We began with a 64-residue minibinder set against an N-acetyltransferase domain-containing protein. Its strands and loops covered much of the contact surface, with a helix alongside.

The target sequence: MNINLRKEQSTDYQKTEALIEQAFRNEEMSDQQEHLLVQRIRTSNAFIPELSIIAVNQQNNILGQILFSKITVENNEKTTASLALAPVSVHPDYQKQGIGSMLIKEGLEKVKAAGYPSVIVLGHADYYSRFGFKPASLWGIQAPFDVPDGAFMALELTPGALKDASGVVHYSEAFSE

The starting design: RYEAIAEVSLPNDDNGAPYFAYRGDDGYYFFNPATLRFRRFDTEEDVRAHMEKLREYLEALYNR

Structure prediction before any mutation:
Amino acid sequence: MNINLRKEQSTDYQKTEALIEQAFRNEEMSDQQEHLLVQRIRTSNAFIPELSIIAVNQQNNILGQILFSKITVENNEKTTASLALAPVSVHPDYQKQGIGSMLIKEGLEKVKAAGYPSVIVLGHADYYSRFGFKPASLWGIQAPFDVPDGAFMALELTPGALKDASGVVHYSEAFSE
Amino acid sequence: RYEAIAEVSLPNDDNGAPYFAYRGDDGYYFFNPATLRFRRFDTEEDVRAHMEKLREYLEALYNR
């Protein structure tokens, strides 16, 4: 099966939301809000259209998506701009084909090419370390909620980008409602 | 304050998302890492049962 990665266009939005709803259909996993979060991000100042990427097959069916959006890391002295990697969704019937890994790898390449120097993800180290992510605590970067070190990860795409970036991550208001 | 008391994570899923249960001041909470939202439960037993059902679902999904 051939999988193509491309920028999401506004004409894709309904299909992408259907993918996200299907990926998160289980009530124990999901509060049924994942596709609505994406809608809210698209209408927020945190949205970067070039960093909304979908995976499609030859029939132009959407099999996965990844979104990067603007965040800050804040302490009493300074604010450092960064990006959140969230959400990443893969169609439930196409799991274990490396689609999520392809989206992350391509997405990070596009983030770097667009000049964004770092990315932060809520995700476990066993998965994200293979993309070069390390525990955010190495830079004194903390989530706004209590999580184990192995679940809050950061990546420098420009050497030294996070050198003095300690503080607490502030997500877009789109995540609040 | 939230204290993490349980986690469900499956290596090699396509998004690496870790799901947590927390003890808070006024209840117990399930955390959805995709939306950063909390769902409240009255007892520790209830949130742990929720986490066990989630683990079973994810293992079944990953292994089919």
């Amino acid at each position: 099966m051939n999988i193509n990665l491309r920028k999401e266009q506004s004409t894709d939005y309904q299909k992408t939301e259907a993918l996200i709803e299907q990926a998160f259909r289980n009530e124990e996993m999901s509060d049924q809000q994942e596709h609505l979060l994406v809608q809210r991000i698209r209408t927020s100042n945190a949205f970067i259209p070039e960093l909304s990427i979908i995976a499609v097959n030859q029939q132009n069916n959407i099999l996965g998506q990844i979104l990067f959006s603007k965040i800050t890391v804040e302490n009493n002295e300074k604010t450092t701009a960064s990006l959140a990697l969230a959400p990443v969704s893969v169609h439930p019937d196409y799991q274990k084909q490396g689609i999520g890994s392809m989206l992350i790898k391509e997405g990070l390449e596009k983030v770097k090419a667009a000049g964004y120097p770092s990315v932060i993800v809520l995700g476990h180290a066993d998965y994200y370390s293979r993309f070069g992510f390390k525990p955010a605590s190495l830079w004194g970067i903390q989530a706004p909620f209590d999580v184990p070190d192995g679940a809050f990860m950061a990546l420098e795409l420009t050497p030294g980008a996070l050198k003095d970036a300690s503080g607490v991550v502030h997500y877009s208001e789109a995540f609040s409602e | 304050r939230y204290e993490a008391i349980a986690e469900v994570s499956l290596p090699n899923d396509d998004n690496g998302a870790p799901y947590f249960a927390y003890r808070g001041d006024d209840g117990y909470y399930f955390f959805n890492p995709a939306t950063l939202r909390f769902r409240r439960f009255d007892t520790e037993e209830d949130v742990r049962a929720h986490m066990e059902k989630l683990r079973e679902y994810l293992e079944a999904l990953y292994n089919r």

Every structure and binding effect described here was predicted by computation, and nothing was measured.

The binder's loop from Asp14 to Gly16 hydrogen-bonded to the target's Val88, Lys96, His124, Tyr127 and Tyr128. Its Phe31 and Leu36 lay against the target's Phe145, while its Tyr19, Phe30 and Leu54 gathered around the target's Met29. Each variant was made from the best design so far and compared with it.

We started with Ala34Glu/Phe38Tyr, a pair that was expected to help. In a binder loop, the longer Glu34 kept alanine's contact with the target's Phe24 and also reached the target's own Glu34. On a nearby strand, Tyr38 grazed the target's Phe145, as phenylalanine had, and now Asp146 too. Bringing two acids together is no obvious benefit, and neither mutation could be credited alone. Both were carried forward.

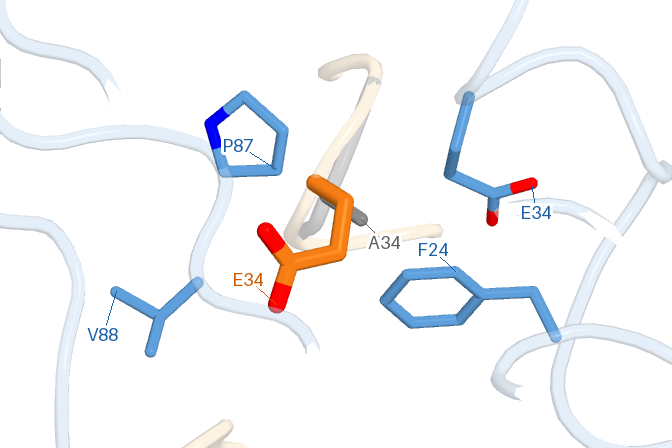
Ala34Glu near the target's Phe24, Glu34, Pro87 and Val88, with the old side chain gray, the new one orange and the target's residues blue. Here and below, any dashes link polar atoms that lie close in one sampled model; the description keeps to bonds found in a majority of the models.

Thr35Ser, next door in that loop, was expected to hurt. Threonine had rested against the target's Gln33 and Glu34, whereas serine made a hydrogen bond to the target's Asp31 instead. Serine lacks threonine's methyl group, and the bond perhaps did not repay the lost packing. Thr35 stayed.

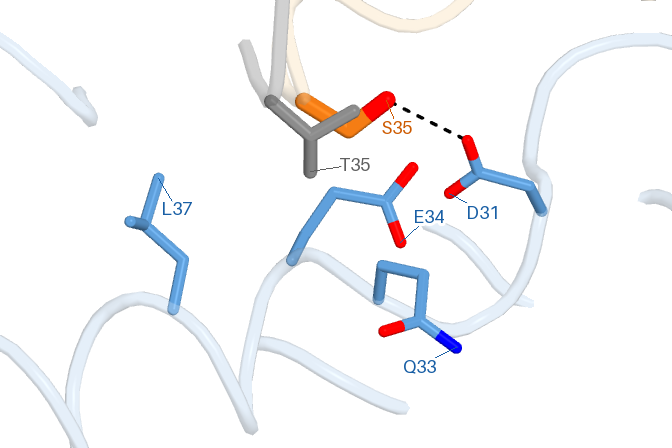
Thr35Ser with the target's Asp31, Gln33, Glu34 and Leu37.

Near the binder's amino terminus, Tyr2Lys was expected to help. Both residues lay against the target's Asp146 and hydrogen-bonded to it through their own backbone, so the contacts did not explain the gain. A positive charge near that acid may have been favorable. Lys2 joined the best design so far.

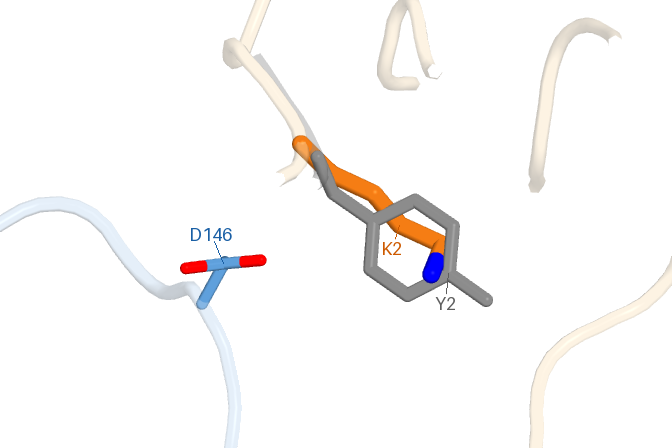
Tyr2Lys beside the target's Asp146.

Then came Pro18Phe, which was expected to hurt. This loop proline had sat against the target's Leu122, Gly123 and Ala151, and phenylalanine traded Leu122 for His124. Elsewhere, the binder's Lys2 and Asn15 lost their hydrogen bonds to the target's Asp146 and Val88. The large ring may have nudged the binder out of place, and it was dropped.

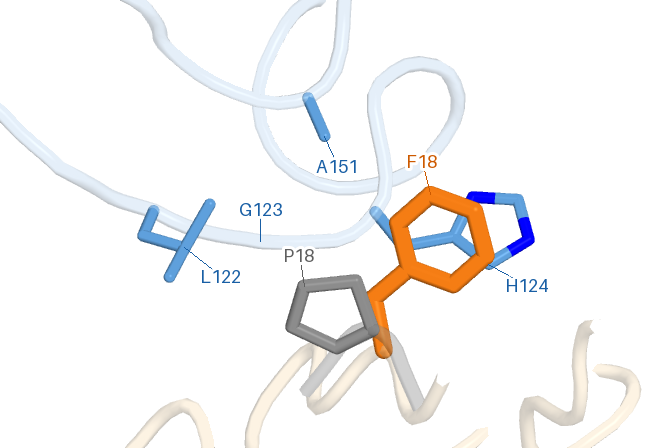
Pro18Phe among the target's Leu122, Gly123, His124 and Ala151.

At the same position, Pro18Val was expected to help. Valine touched the target's Gly123 and His124, giving up Leu122 and Ala151. Since phenylalanine had also reached His124, that contact alone was not the explanation. More likely, a compact side chain fitted here without disturbing the surrounding hydrogen bonds. We carried Val18 forward.

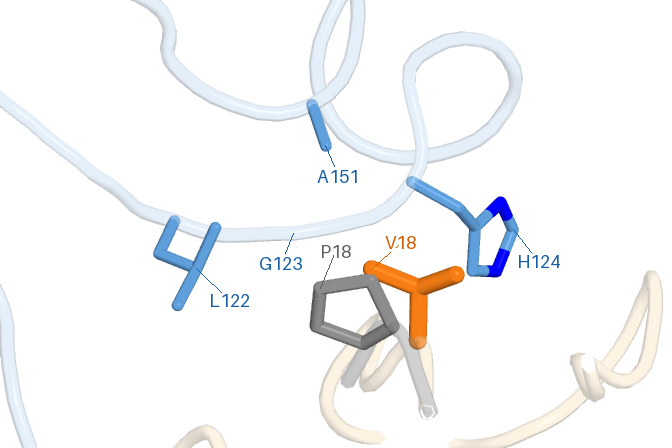
Pro18Val among the target's Leu122, Gly123, His124 and Ala151.

Phe30Tyr was expected to make little difference. The ring on this binder strand still lay against the target's Met29, and tyrosine added a hydrogen bond to that residue's backbone. A hydroxyl must give up water to make such a bond, which may have cancelled the benefit. Phe30 remained.

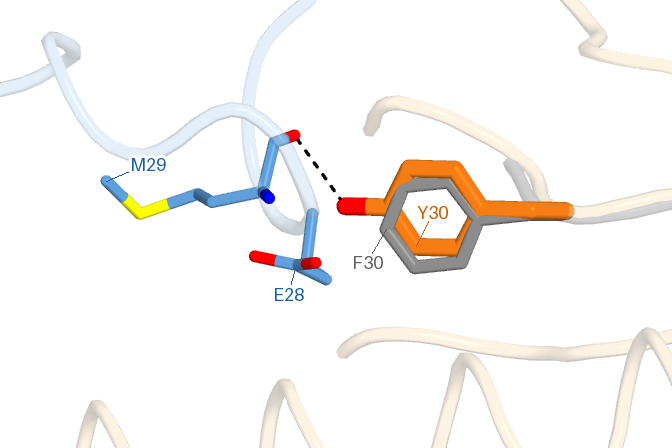
Phe30Tyr next to the target's Glu28 and Met29.

In the binder's helix, Leu54Phe was expected to hurt badly. Leucine had contacted the target's Glu28 and Met29, but phenylalanine kept only Met29. The binder's Tyr19 and Phe30 both lost hold of that methionine, suggesting that the bulkier ring disrupted a close-fitting hydrophobic cluster. We kept the leucine.

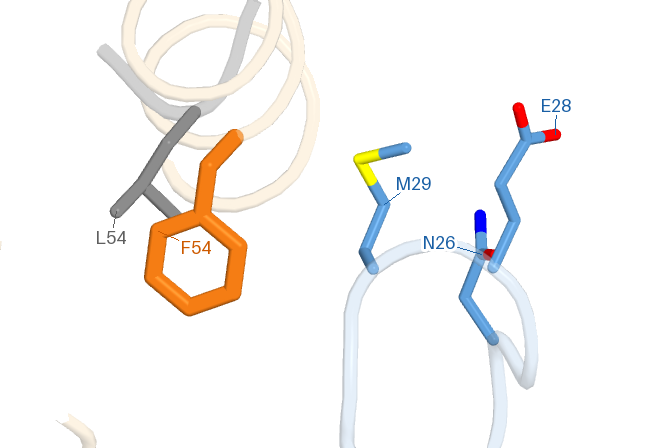
Leu54Phe by the target's Asn26, Glu28 and Met29.

The pair Thr35Ile/Tyr57Asp was expected to hurt a great deal. Binder residue 35 moved from the target's Gln33 and Glu34 to its Phe24, Glu27 and Ser89. In the helix, residue 57 exchanged packing against the target's Asn26 for a salt bridge with its Lys96. The binder's Tyr19 and Phe30 again lost the target's Met29. The pose appeared to have shifted, though we could not tell which mutation was responsible, and neither was kept.

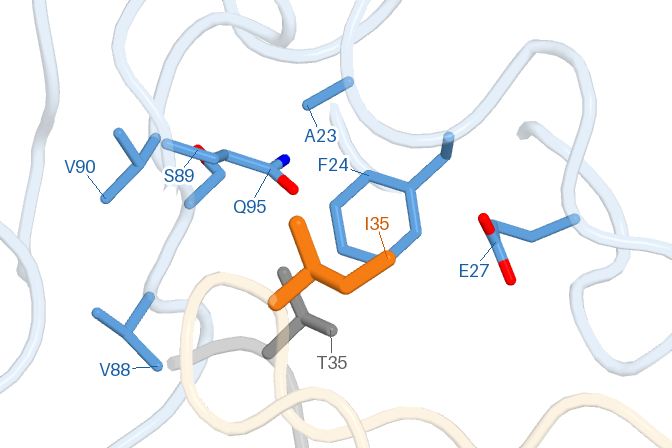
Thr35Ile, with the old binder laid onto the new pose, near the target's Phe24, Glu27 and Ser89.

For Tyr22Arg, the expectation was that it would hurt. This strand tyrosine had lain against the target's Asp146 and hydrogen-bonded to its backbone. Arginine kept the packing and formed a salt bridge, but the backbone bond disappeared, as did the bond from the binder's Lys2 to Asp146. An exposed charge pair was apparently a poor exchange, so Tyr22 stayed.

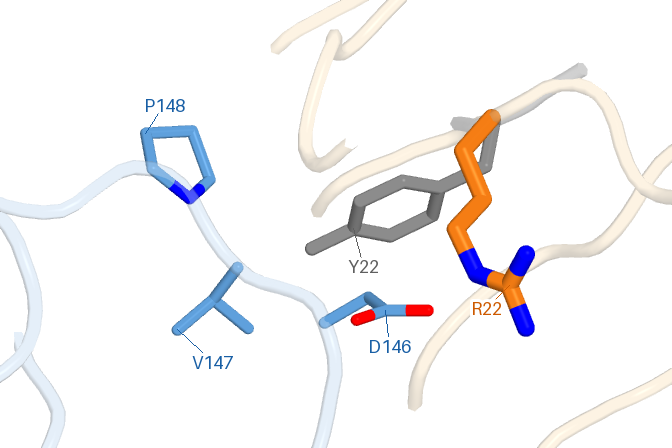
Tyr22Arg with the target's Asp146, Val147 and Pro148.

Arg37Tyr was expected to hurt severely. On its binder strand, the arginine had sat close to the target's Arg40, and tyrosine removed that like-charge pairing and settled against the target's Asp31. However, the binder's Asn15, Tyr19 and Phe20 lost contacts with the target's Tyr128, Met29 and Val147, respectively. Those scattered losses seemed to outweigh any electrostatic relief, and we retained Arg37.

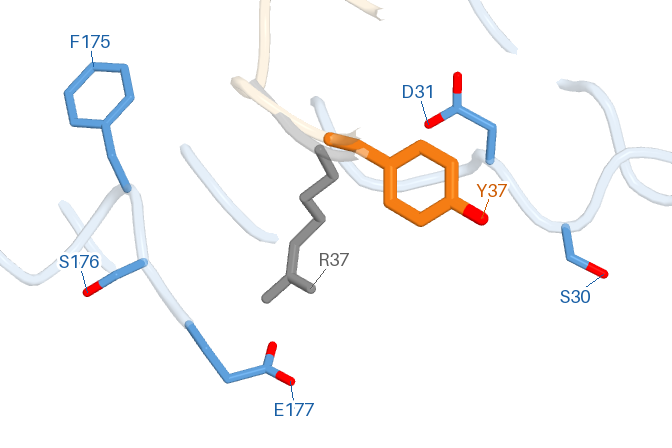
Arg37Tyr near the target's Ser30, Asp31, Phe175, Ser176 and Glu177.

With Asn15Thr/Tyr38Phe, no real change was expected. In the binder loop, threonine lost asparagine's hydrogen bond to the backbone of the target's Val88, but packed against Val88 and Val90 and kept its own backbone bond to the target's Tyr128. Restoring phenylalanine at binder position 38 gave firmer contact with the target's Phe145. The mutations may each have been neutral or may have offset each other. Neither was adopted.

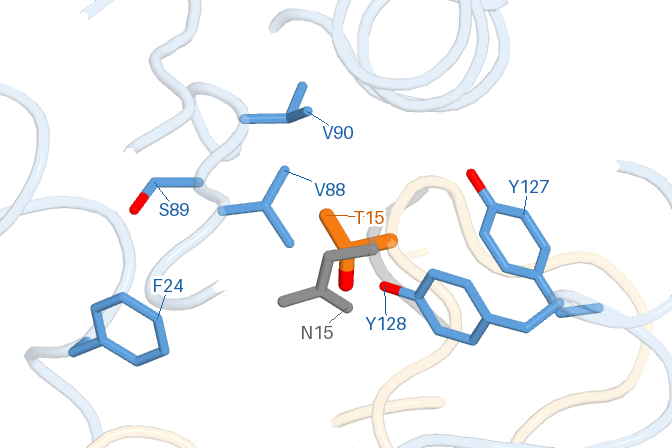
Asn15Thr among the target's Phe24, Val88, Ser89, Val90, Tyr127 and Tyr128.

Back at the amino terminus, Lys2Arg was expected to leave binding about where it was. Arginine preserved lysine's packing and backbone hydrogen bond with the target's Asp146 and added a salt bridge. Either positive residue seemed to suit the site, with little further reward for the bridge itself. Lys2 stayed.

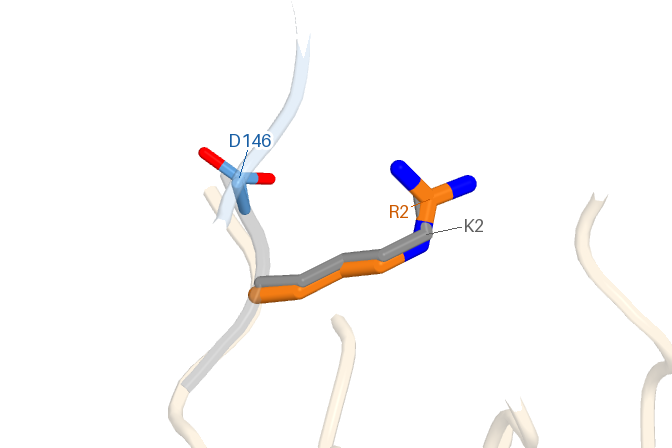
Lys2Arg beside the target's Asp146.

Phe30Met was expected to hurt. Where the binder's ring had pressed against the target's Met29, the flexible methionine only brushed Glu28 and Met29. The binder's Lys2 also lost its hydrogen bond to the target's Asp146. Given that tyrosine had been tolerated, this position appeared to prefer a broad aromatic face, and Phe30 was retained.

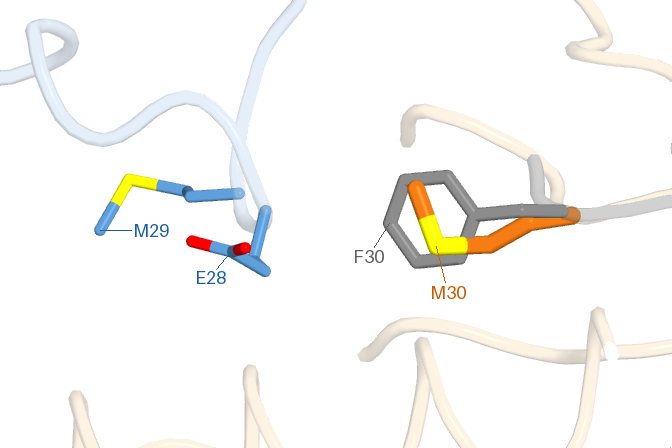
Phe30Met next to the target's Glu28 and Met29.

Asp13Glu was expected to have little net effect. The loop aspartate had hardly reached the target's Tyr127, while glutamate lay against the target's Lys96 and Gly98 and used its backbone to hydrogen-bond with Ser101 and Tyr127. Meanwhile, the binder's Asp14 and Asn15 lost their bonds to the target's Tyr127 and Val88. The loop seemed to have exchanged one set of contacts for another, and we kept Asp13.

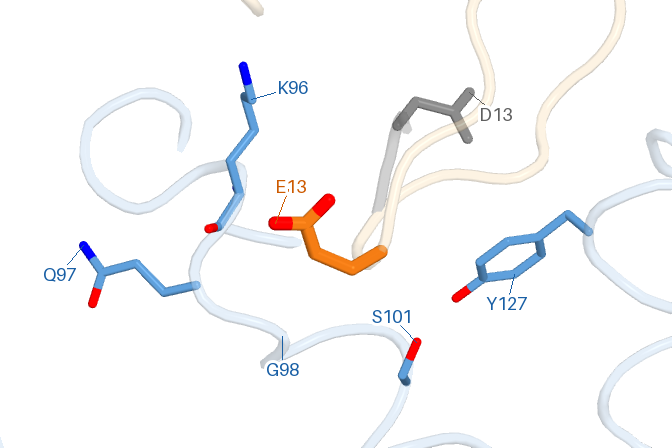
Asp13Glu, with the old binder laid onto the new pose, near the target's Lys96, Gln97, Gly98, Ser101 and Tyr127.

Together, Ser9Gln/Arg64Leu were expected to hurt considerably. Glutamine, in a binder loop, kept serine's contact with the target's His124 and added a hydrogen bond to it. At the carboxyl terminus, leucine gave up arginine's salt bridge with the target's Asp93 and found no stable partner. The binder's Asp14 and Asn15 also lost hydrogen bonds to the target's Tyr127, Val88 and Tyr128. Either mutation could have contributed, and both were discarded.

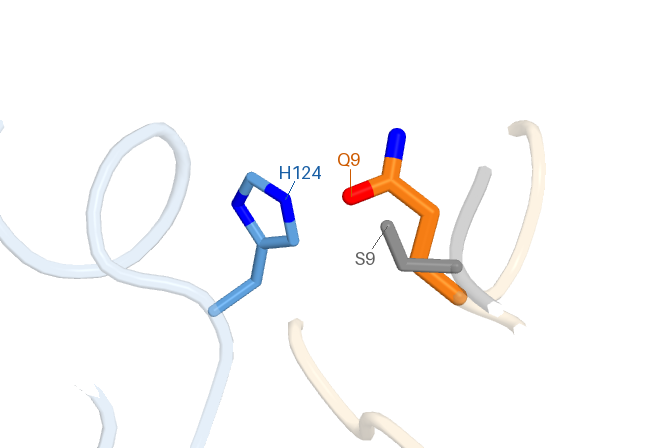
Ser9Gln beside the target's His124.

His50Leu/Leu61Arg, both in the binder's helix, were expected to hurt. Leu50 touched the target's Glu28 and Met29, but could not replace histidine's hydrogen bond to the Glu28 backbone. Arg61 stayed against the target's Pro92 while losing leucine's contact with Gln95. Both losses were plausible costs that we could not separate, and the best design so far was unchanged.

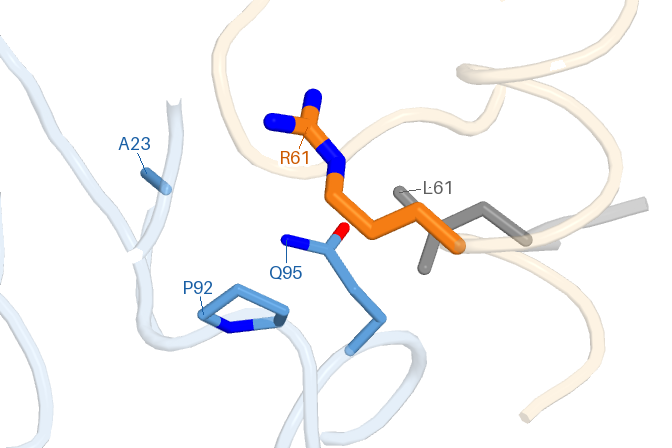
Leu61Arg near the target's Ala23, Pro92 and Gln95.

Ala17Asp was expected to hurt greatly. The loop alanine had only skimmed the target's His124, and with aspartate the binder could not be placed reliably, leaving no contacts to interpret. There may have been no room for a larger, charged group, but that was only a guess. Ala17 stayed.

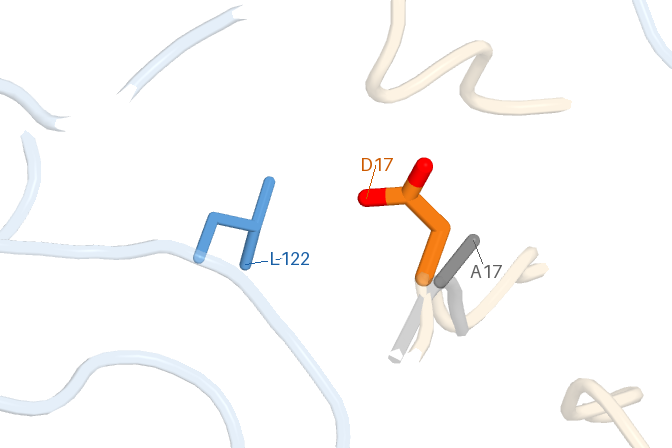
Ala17Asp, with the variant laid onto the earlier design's pose, near the target's Leu122.

The best design overall therefore carried Tyr2Lys/Pro18Val/Ala34Glu/Phe38Tyr. It was predicted to bind far better than the starting design, with a confidently modelled interface.

The final design: RKEAIAEVSLPNDDNGAVYFAYRGDDGYYFFNPETLRYRRFDTEEDVRAHMEKLREYLEALYNR

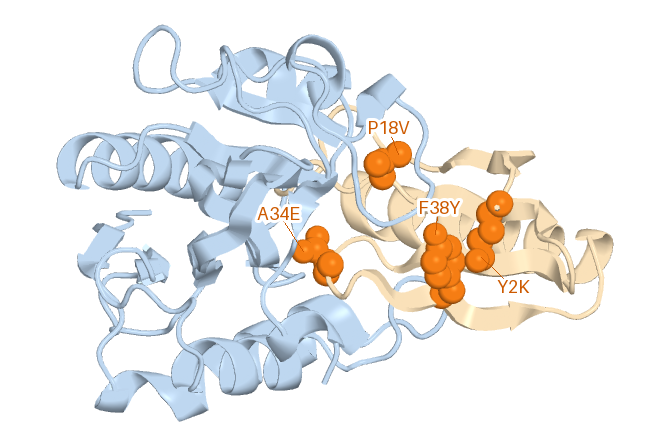
The whole final complex, with the target pale blue, the binder pale orange and the side chains that differ from the start as orange spheres.

So what did this target want from a binder? The predictions favored a close hydrophobic fit around the target's Met29, supplied by the binder's Tyr19, an aromatic ring at position 30 and leucine at 54. Across the interface, the binder's Phe20, Phe31 and Leu36 covered the target's Leu122, Phe145 and Pro148, although those binder positions were never varied. The binder loop from 14 to 16 provided hydrogen bonds, with alanine favored at 17 and a compact valine at 18.

Beside the target's Asp146, the predictions favored lysine or arginine at binder position 2 and tyrosine at 22. They also favored keeping the binder's Thr35 and Arg37. Support for its Glu34 and Tyr38, and for retaining His50, Tyr57, Leu61 and Arg64, came only from paired mutations.

The changes to avoid were bulky rings at binder positions 18, 37 and 54, aspartate at 17, and the loss of the ring at 22 or 30. An added hydrogen bond or salt bridge was not enough by itself: the predictions favored side chains that fitted while leaving the rest of the interface in place.